The target was 6-O-methylguanine DNA methyltransferase, a bacterial DNA binding domain protein.

Target sequence: MKLDLETFRQDVYSVVAAVPRGKLITYGQIAMLVGRPQNARLAGHVLHQAPYSQHLPCHRVVNSSGRCAPHWAEQRLLLEAEGVTFKPNGCADMRKHQWRFMEIGTEDMVHKP

Starting nanobody sequence: QVQLQESGGGLVQPGGSLRLSCAASGFTFSSYDMYWVRQAPEKGLEWVSTIEADGSNTYYKDSVKGRFTVSRDNAKNTLYLQMNSLKPEDAAQYYCARFPQQYIQKTYRGQGTQVTVSS

Predicted structure:
Amino acid sequence: MKLDLETFRQDVYSVVAAVPRGKLITYGQIAMLVGRPQNARLAGHVLHQAPYSQHLPCHRVVNSSGRCAPHWAEQRLLLEAEGVTFKPNGCADMRKHQWRFMEIGTEDMVHKP
Amino acid sequence: QVQLQESGGGLVQPGGSLRLSCAASGFTFSSYDMYWVRQAPEKGLEWVSTIEADGSNTYYKDSVKGRFTVSRDNAKNTLYLQMNSLKPEDAAQYYCARFPQQYIQKTYRGQGTQVTVSS
């Protein structure tokens, strides 16, 4: 599959822009949602370069363990301000706060319209 | 250039009240969520309160809910923190801040104002 970087960038922005207040997404989830599951690191790079005019809630993006970005001490403060709780090891409680948008689709498959 | 200047700290008795102010300049104040944070000696920076850019929503650390009220006057470029029922554990240097929601953005905060609570 050829990488179209501009399409990838716009899709990453769209996914992150949709993350609700108080919910978390991982770099791996972003990569999967944009159809590039092997490119979690590239998703992170794209977000680091995002123009301020995009107004993206990048603070809601954490790694798979719920760890905040290195060298961004304010990220935890921003998340706590949104009601996100943290475990003693310093990671966010992903079980409570990870965005669960895909689980709604499972319920719909059980019911008739 | 972005400047934030806190004022209104001081010495109060437990149960007392203080009102902190933060004068902002050098940026479009009404476009940014604003934060109050505090730091006690030998402790890290602790989030206290947030107010959204338009003032529509406010948020508080659990230990200050019901005692502290954050507000803003976008016409005067000023952020406020009304602190009531002050406790010894609230004693700290208080800062107003504009924190980045994106990775490369710069954090801005003032020099802080000291709140001391003593019996």
């Amino acid at each position: 599959m050829k990488l179209d970087l501009e399409t990838f960038r716009q899709d990453v922005y769209s996914v992150v822009a949709a993350v609700p207040r108080g919910k978390l997404i991982t770099y791996g989830q972003i990569a999967m949602l944009v159809g590039r599951p092997q490119n979690a690191r590239l998703a992170g790079h794209v977000l680091h370069q995002a123009p301020y005019s995009q107004h993206l809630p990048c603070h809601r993006v954490v790694n798979s363990s719920g760890r905040c970005a290195p060298h961004w001490a304010e990220q935890r403060l921003l998340l706590e301000a949104e009601g996100v709780t943290f475990k003693p090891n310093g990671c966010a409680d992903m079980r409570k706060h990870q965005w669960r948008f895909m689980e709604i689709g499972t319920e719909d498959m059980v019911h008739k319209p | 250039q972005v400047q934030l200047q806190e004022s209104g700290g001081g010495l109060v008795q437990p149960g007392g009240s203080l009102r902190l102010s933060c004068a902002a300049s050098g940026f479009t104040f009404s476009s940014y969520d604003m934060y109050w944070v505090r730091q006690a000696p030998e402790k890290g920076l602790e989030w206290v309160s947030t107010i959204e850019a338009d003032g529509s929503n406010t948020y508080y650390k659990d230990s200050v809910k019901g005692r502290f009220t954050v507000s803003r006057d976008n016409a005067k470029n000023t952020l406020y923190l009304q602190m009531n029922s002050l406790k010894p554990e609230d004693a700290a240097q208080y800062y107003c801040a504009r924190f980045p929601q994106q990775y490369i953005q710069k954090t801005y905060r003032g020099q802080g104002t000291q709140v001391t609570v003593s019996s």

Every structure and outcome that follows was computed, so take each as a likely prediction that no experiment has checked.

## Design 1

We begin in the binder's CDR3 loop with p.Gln101Glu, p.Gln102Ile and p.Gln105Asn, numbering each chain sequentially. Gln101 had paired backbones with target Cys58 and His59, Gln102 had hydrogen-bonded to the target backbone at Ala50, Pro51, His55 and Leu56, and Gln105 had rested against target Tyr52.

The mutant was predicted to bind far less avidly than its parent, the starting nanobody. It could not be placed reliably, but isoleucine's inability to form side-chain hydrogen bonds may have contributed.

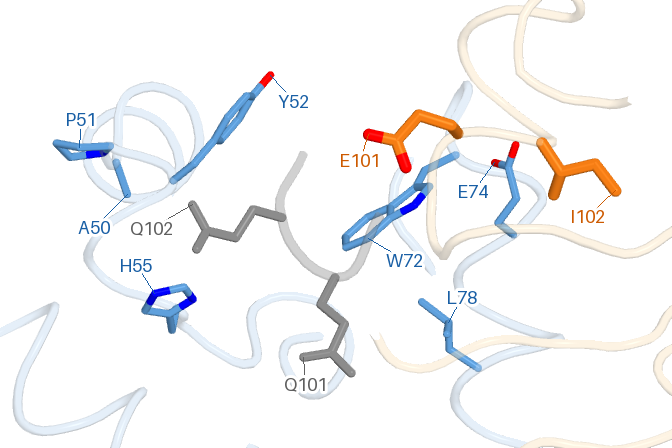
Changes p.Gln102Ile and p.Gln101Glu overlaid on the parent's pose near target Ala50 and His55, with old side chains gray, new ones orange and target residues blue. The close-ups each come from a single predicted structure, whose polar contacts are dashed; the text counts only contacts that most of the models share.

## Design 2

Next came p.Tyr103Val and p.Thr107Pro. Binder Tyr103 had nestled among target Leu47, His48, Cys58, Ala69 and Trp72, hydrogen-bonding to Tyr27, while Thr107 had hydrogen-bonded to target Glu74.

The variant's predicted affinity decreased. Its pose was uncertain, though valine may have underfilled the pocket, or proline distorted the loop.

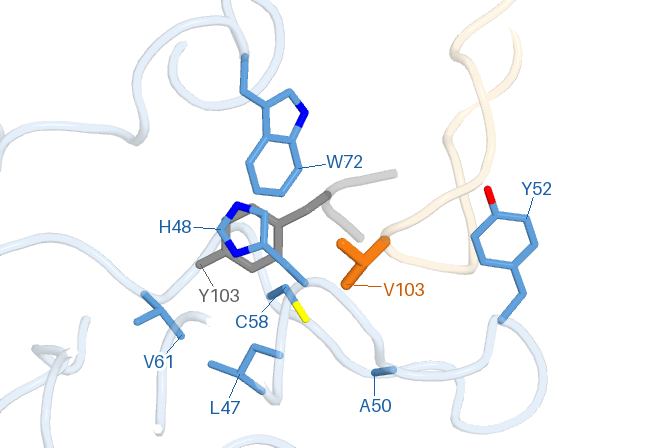
Change p.Tyr103Val overlaid on the parent's pose, beside target Leu47, His48 and Trp72.

## Design 3

This design paired p.Tyr59Arg in CDR2 with p.Pro100Gly in CDR3. The tyrosine had leaned on target Arg21, and the proline had grazed target Trp72 and Leu78.

The binder carrying both outperformed the parent in predicted binding and became the new parent. Arg59 hydrogen-bonded to the backbone of target Ala81, although it sat near the like-charged Arg21. Binder Glu52 gained a salt bridge to that target arginine, and binder Tyr35 reached target Ala81. These gains plausibly outweighed the repulsion, but neither change was tested alone.

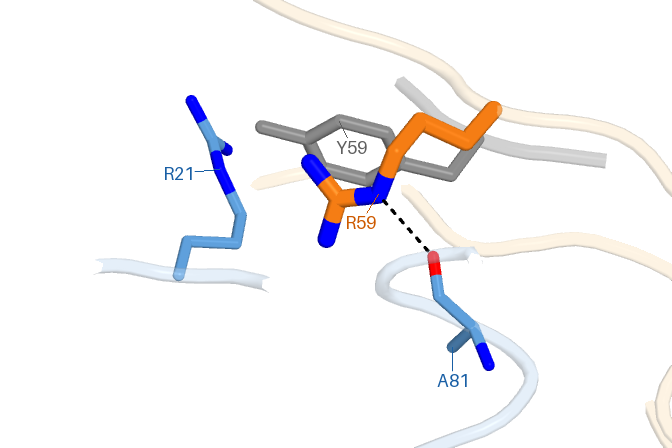
Change p.Tyr59Arg with target Arg21 and Ala81.

## Design 4

Now consider p.Gln101Tyr and p.Gln105Trp, which put aromatic rings where glutamines had touched target His59 and Tyr52, respectively.

The variant was classed as sharply affinity-lowering in the prediction. No dependable pose emerged, so contacts could not tell us which ring was responsible.

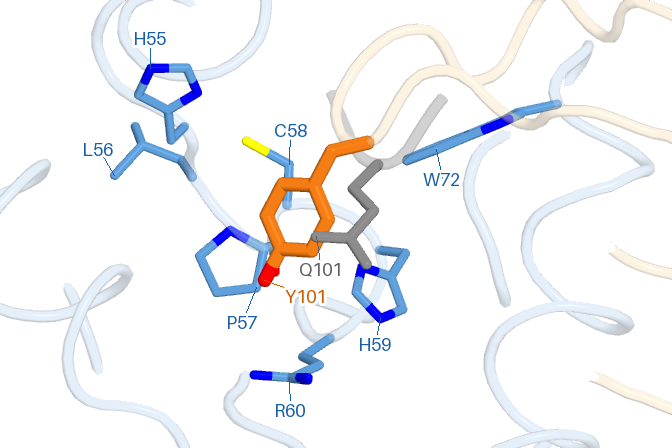
Change p.Gln101Tyr overlaid on the parent's pose, near target Pro57, Cys58 and His59.

## Design 5

Here the changes were p.Asn57Gly, p.Gly100Tyr and p.Gln102Met. Binder Asn57 had skimmed target Arg21, Gly100 had brushed target Trp72 and Leu78, and Gln102 had gripped the backbone of the target's Ala50 to Leu56 loop.

What they produced was much weaker predicted binding. The pose was unresolved, but crowding at position 100 and the loss of glutamine's amide were both plausible causes.

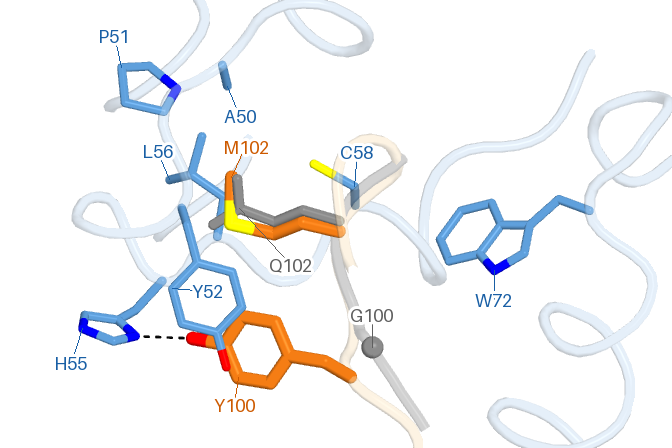
Changes p.Gln102Met and p.Gly100Tyr near target Tyr52, Leu56 and Trp72.

## Design 6

This design combined p.Thr50His, p.Gln101Tyr and p.Ile104Pro. Binder Thr50 had just reached target Ala81, Gln101 had lain along target His59, and Ile104 had met target Tyr52 through packing and a backbone hydrogen bond.

The mutant was expected to bind more avidly than the parent, and all three changes were carried forward. Tyr101 kept the backbone pairing and added contact with target Leu78, while binder Trp47 settled against target Leu77. That hydrophobic packing may have offset the hydrogen bonds lost at binder Gln102 and at Pro104, which has no backbone NH to donate.

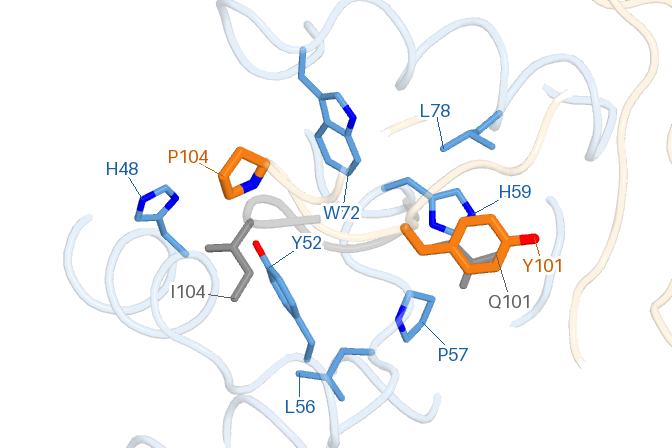
Changes p.Gln101Tyr and p.Ile104Pro with target Tyr52, His59 and Leu78.

## Design 7

Next were p.Tyr101Thr and p.Tyr103Ala. In the new parent, Tyr101 had touched target His59 and Leu78, and Tyr103 had sat against target His71 and Trp72.

The variant's computed affinity fell steeply. Thr101 preserved the backbone pairing but missed target Leu78, and Ala103 retained only target Trp72. Binder Gln102 recovered hydrogen bonds, which apparently could not replace the aromatic surface.

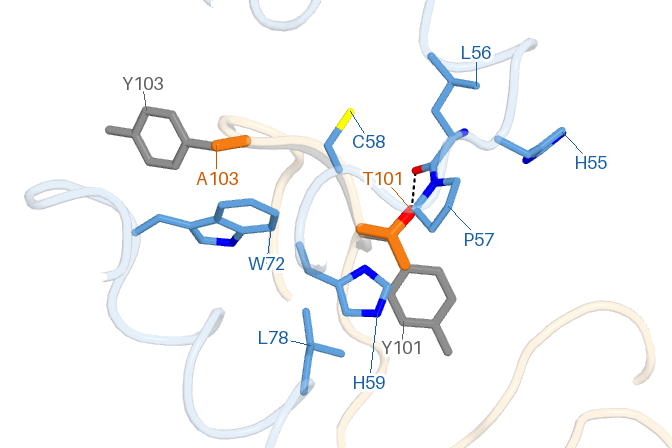
Changes p.Tyr101Thr and p.Tyr103Ala with target His59, Trp72 and Leu78.

## Design 8

Take p.Glu52Met, p.Arg59Leu and p.Phe99Thr. The glutamate had formed the salt bridge with target Arg21, the arginine had hydrogen-bonded to the target backbone at Ala81 and Glu82, and the phenylalanine had covered target Glu74 and Leu78.

This binder fell far short of the parent in predicted binding. No trustworthy pose was found, but the new side chains presumably could not reproduce those polar bonds or the ring's packing.

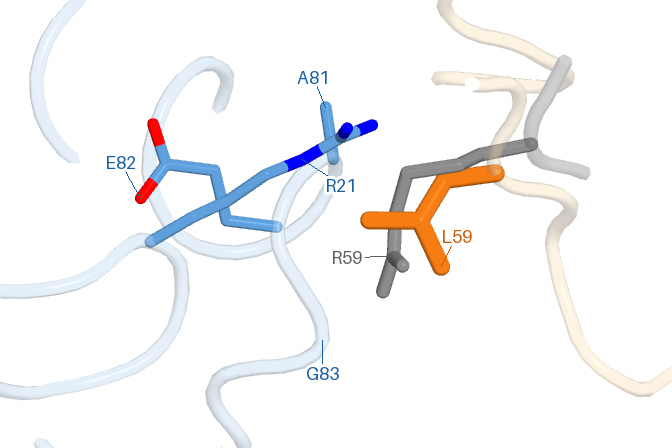
Change p.Arg59Leu near target Arg21, Ala81 and Glu82.

## Design 9

This design joined p.Tyr35Leu in CDR1 to p.Tyr101Phe. Both tyrosines had touched target Leu78, the first also meeting target Ala81 and the second target His59.

The prediction marked the variant as strongly affinity-lowering. Phe101 kept its predecessor's contacts and added target Leu56 and Pro57, whereas Leu35 scarcely reached the target. That suggested a packing gap at position 35, although the hydroxyl missing from 101 could also have mattered.

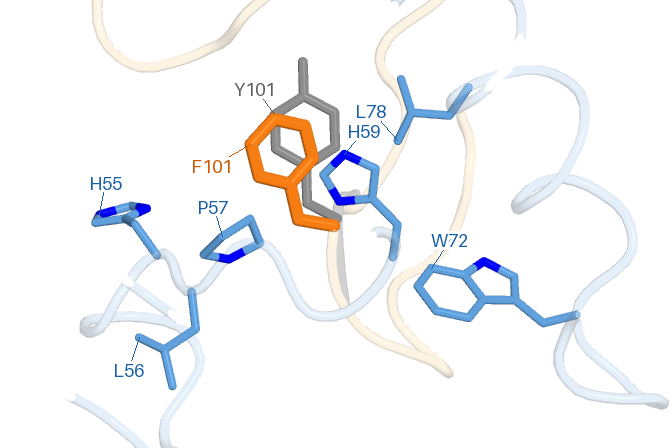
Change p.Tyr101Phe among target Leu56, Pro57, His59 and Leu78.

## Design 10

Here p.Tyr101Phe came with p.Tyr103Glu. The first tyrosine had contacted target His59 and Leu78, the second target His71 and Trp72.

What the pair produced in the model was far weaker binding. Phe101 held the same contacts, while Glu103 kept only target Trp72. A charge probably suited that aromatic surface poorly, though the phenylalanine's effect again could not be separated.

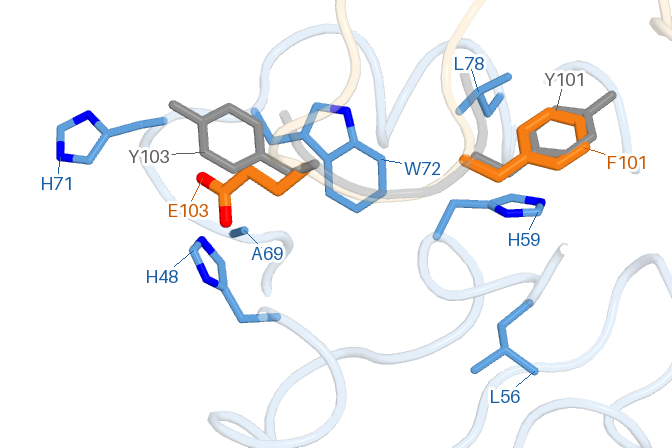
Changes p.Tyr101Phe and p.Tyr103Glu with target His59, His71 and Trp72.

## Design 11

Then came p.Gly100Arg and p.Tyr101Asn. The glycine had lain at the edge of target Trp72 and Leu78, and the tyrosine had spanned target His59 and Leu78.

The mutant was predicted to bind much less avidly than the parent. With its placement uncertain, we can only suspect that arginine was too bulky or asparagine too small and polar.

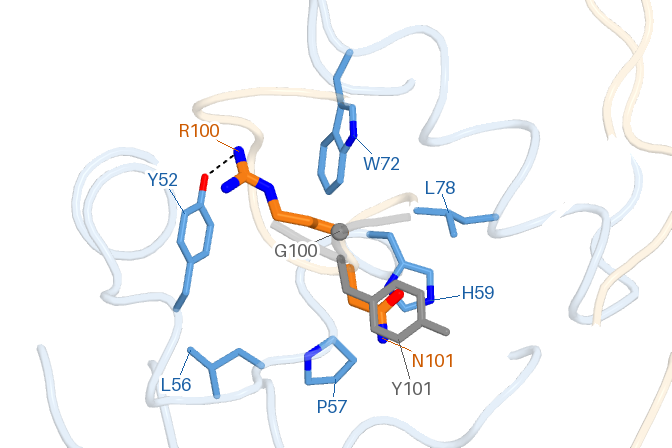
Changes p.Tyr101Asn and p.Gly100Arg near target His59, Trp72 and Leu78.

## Design 12

The changes p.Tyr101Ile, p.Gln102Leu and p.Tyr103Val made three neighbors aliphatic. The tyrosines had touched target His59, Leu78, His71 and Trp72, and the glutamine had hydrogen-bonded to the target backbone at Leu47 and Ala50.

The variant's predicted affinity decreased greatly. The model settled on no clear pose, perhaps because the rings and the amide had gone together.

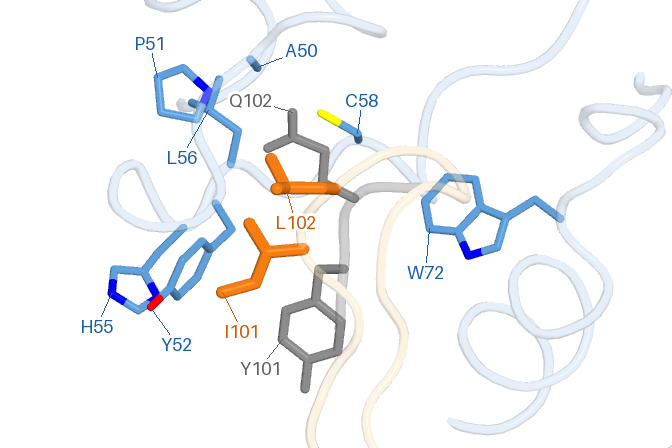
Changes p.Gln102Leu and p.Tyr101Ile near target Ala50, Tyr52 and Cys58.

## Design 13

This design carried p.His50Gln and p.Pro104Ala. The histidine had made only glancing contact with target Arg21, as had the proline with target Tyr52.

The resulting binder far outperformed the parent in predicted binding and took its place. Gln50 had no consistent target contact, but the backbone of Ala104 hydrogen-bonded to target Tyr52, and binder Gln102 regained its bonds to target Pro51 and His55. Restoring the backbone NH may have reseated CDR3, although position 50 could have contributed.

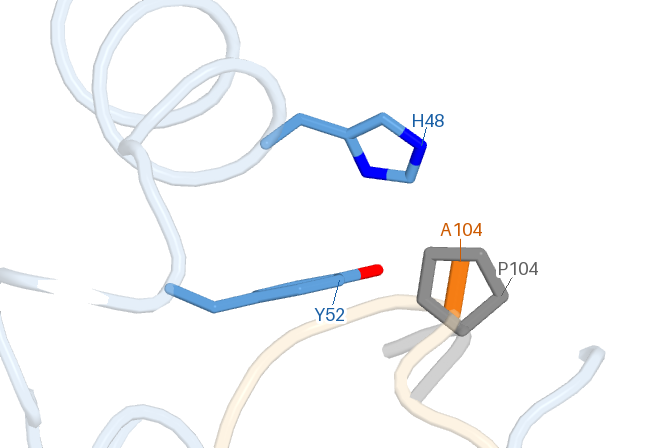
Change p.Pro104Ala beside target His48 and Tyr52.

## Design 14

Now take p.Gln102Gly and p.Tyr103Asn. In this parent, the glutamine had bonded to the target's Ala50 to Leu56 loop, and the tyrosine had filled the pocket of target Leu47, His48, Cys58 and Trp72.

The variant was predicted to be severely affinity-lowering. Gly102 made only faint contact, Asn103 hydrogen-bonded to target His48 but occupied less of the pocket, and binder Ala104 and Gln105 lost their backbone bonds to target Tyr52. CDR3 seemed to have lost its anchors.

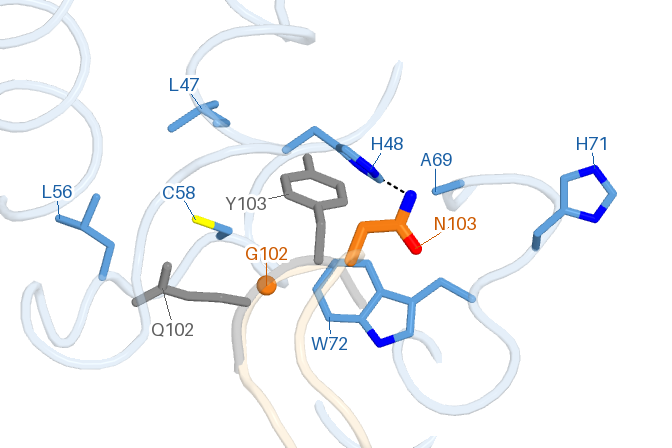
Changes p.Tyr103Asn and p.Gln102Gly with target His48, Cys58 and Trp72.

## Design 15

Next, p.Gly100Met and p.Gln102Met replaced the glycine bordering target Trp72 and Leu78 and the glutamine bonded to the target loop.

What they yielded was far weaker computed binding. Both methionines touched target Tyr52, and Met102 lay along the loop without hydrogen-bonding to it. Binder Tyr103 and Ala104 also lost their backbone bonds to target Tyr52. Nonpolar contact was apparently a poor substitute.

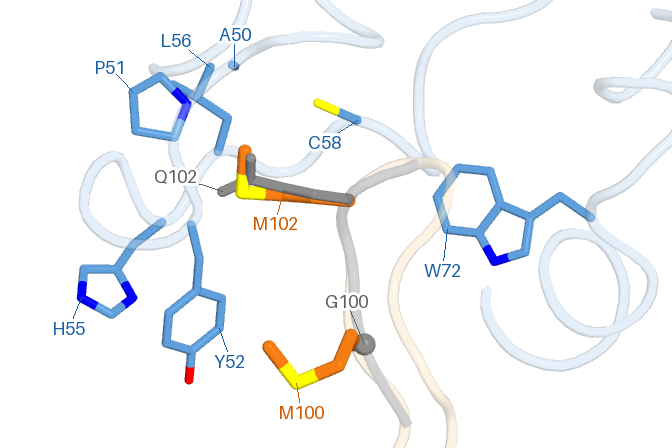
Changes p.Gln102Met and p.Gly100Met among target Ala50, Tyr52, His55 and Leu56.

## Design 16

Here p.Tyr35Val and p.Tyr103Met exchanged one ring lying on target Leu78 and Ala81 and another in the pocket beside target Leu47 and His48.

The mutant was expected to bind far less avidly than the parent. Val35 made no lasting contact, and Met103 touched only target Trp72, suggesting that hydrophobicity without a ring's size and shape was insufficient at one or both sites.

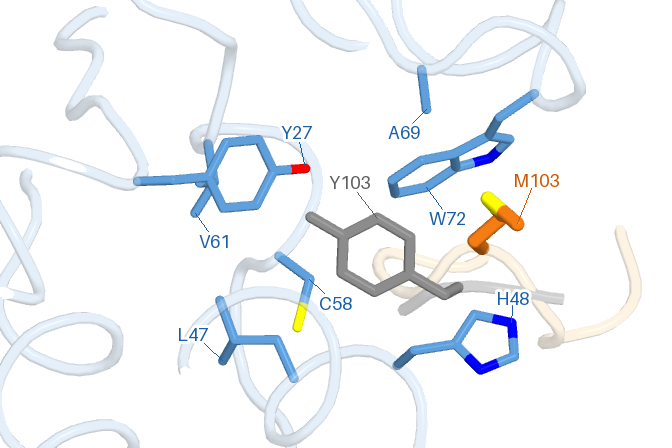
Change p.Tyr103Met with target Tyr27, Leu47, His48 and Trp72.

## Design 17

This design paired p.Tyr103Phe with p.Thr107Lys. The tyrosine had hydrogen-bonded to target Tyr27 from the pocket, and the threonine had rested on target Glu74.

The variant's predicted affinity was roughly maintained, and the parent stayed. Phe103 filled the pocket without the bond to target Tyr27, while Lys107 formed a salt bridge with target Glu74. Either the hydroxyl mattered little or the bridge compensated for it.

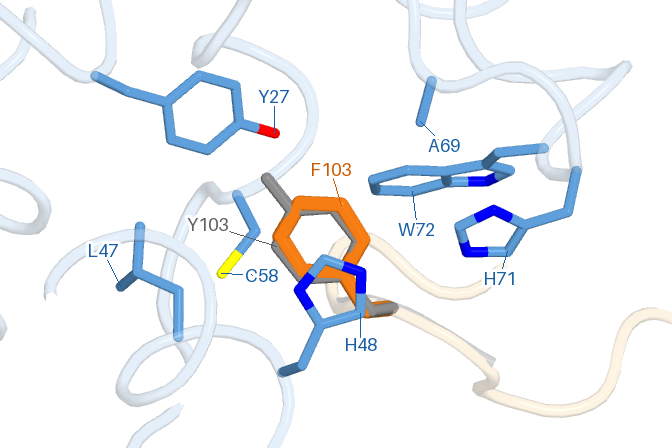
Change p.Tyr103Phe with target Tyr27, Leu47, Ala69 and Trp72.

## What the target wanted

The best of the series was design 13, predicted to bind far better than the start. It carried p.Thr50Gln, p.Tyr59Arg, p.Pro100Gly, p.Gln101Tyr and p.Ile104Ala, and its interface was modelled with confidence.

Final sequence: QVQLQESGGGLVQPGGSLRLSCAASGFTFSSYDMYWVRQAPEKGLEWVSQIEADGSNTRYKDSVKGRFTVSRDNAKNTLYLQMNSLKPEDAAQYYCARFGYQYAQKTYRGQGTQVTVSS

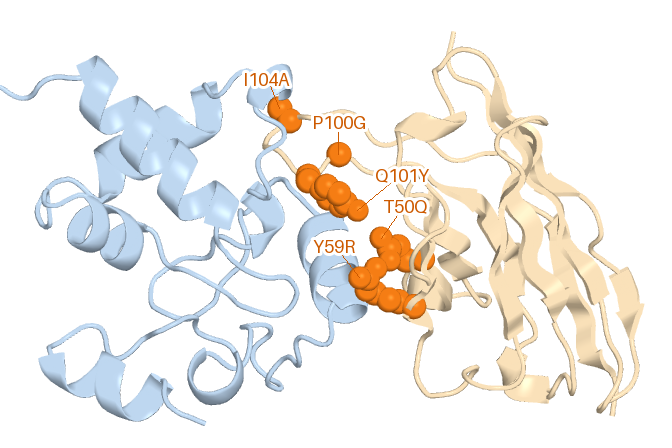
The whole final complex, with the target pale blue, the binder pale orange and side chains that differ from the start as orange spheres.

Because changes always came in groups, the lessons remained inferences. The predictions favored a CDR3 with tyrosine at 101 reaching target His59 and Leu78, glutamine at 102 bonding to the target's loop backbone, and an aromatic ring at 103 filling the pocket beside target Trp72. Around these, they favored small residues: glycine at 100, and alanine at 104 with its backbone free to bond to target Tyr52.

They also favored keeping binder Tyr35 and Phe99, with framework Val37, Leu45 and Trp47, against the target helix bearing Leu77 and Leu78, and pairing binder Glu52 with target Arg21, with binder Arg59 alongside. The designs to avoid, by these predictions, were those that added bulk at 100, removed the amide at 102, or gave up the rings at 35, 99, 101 or 103.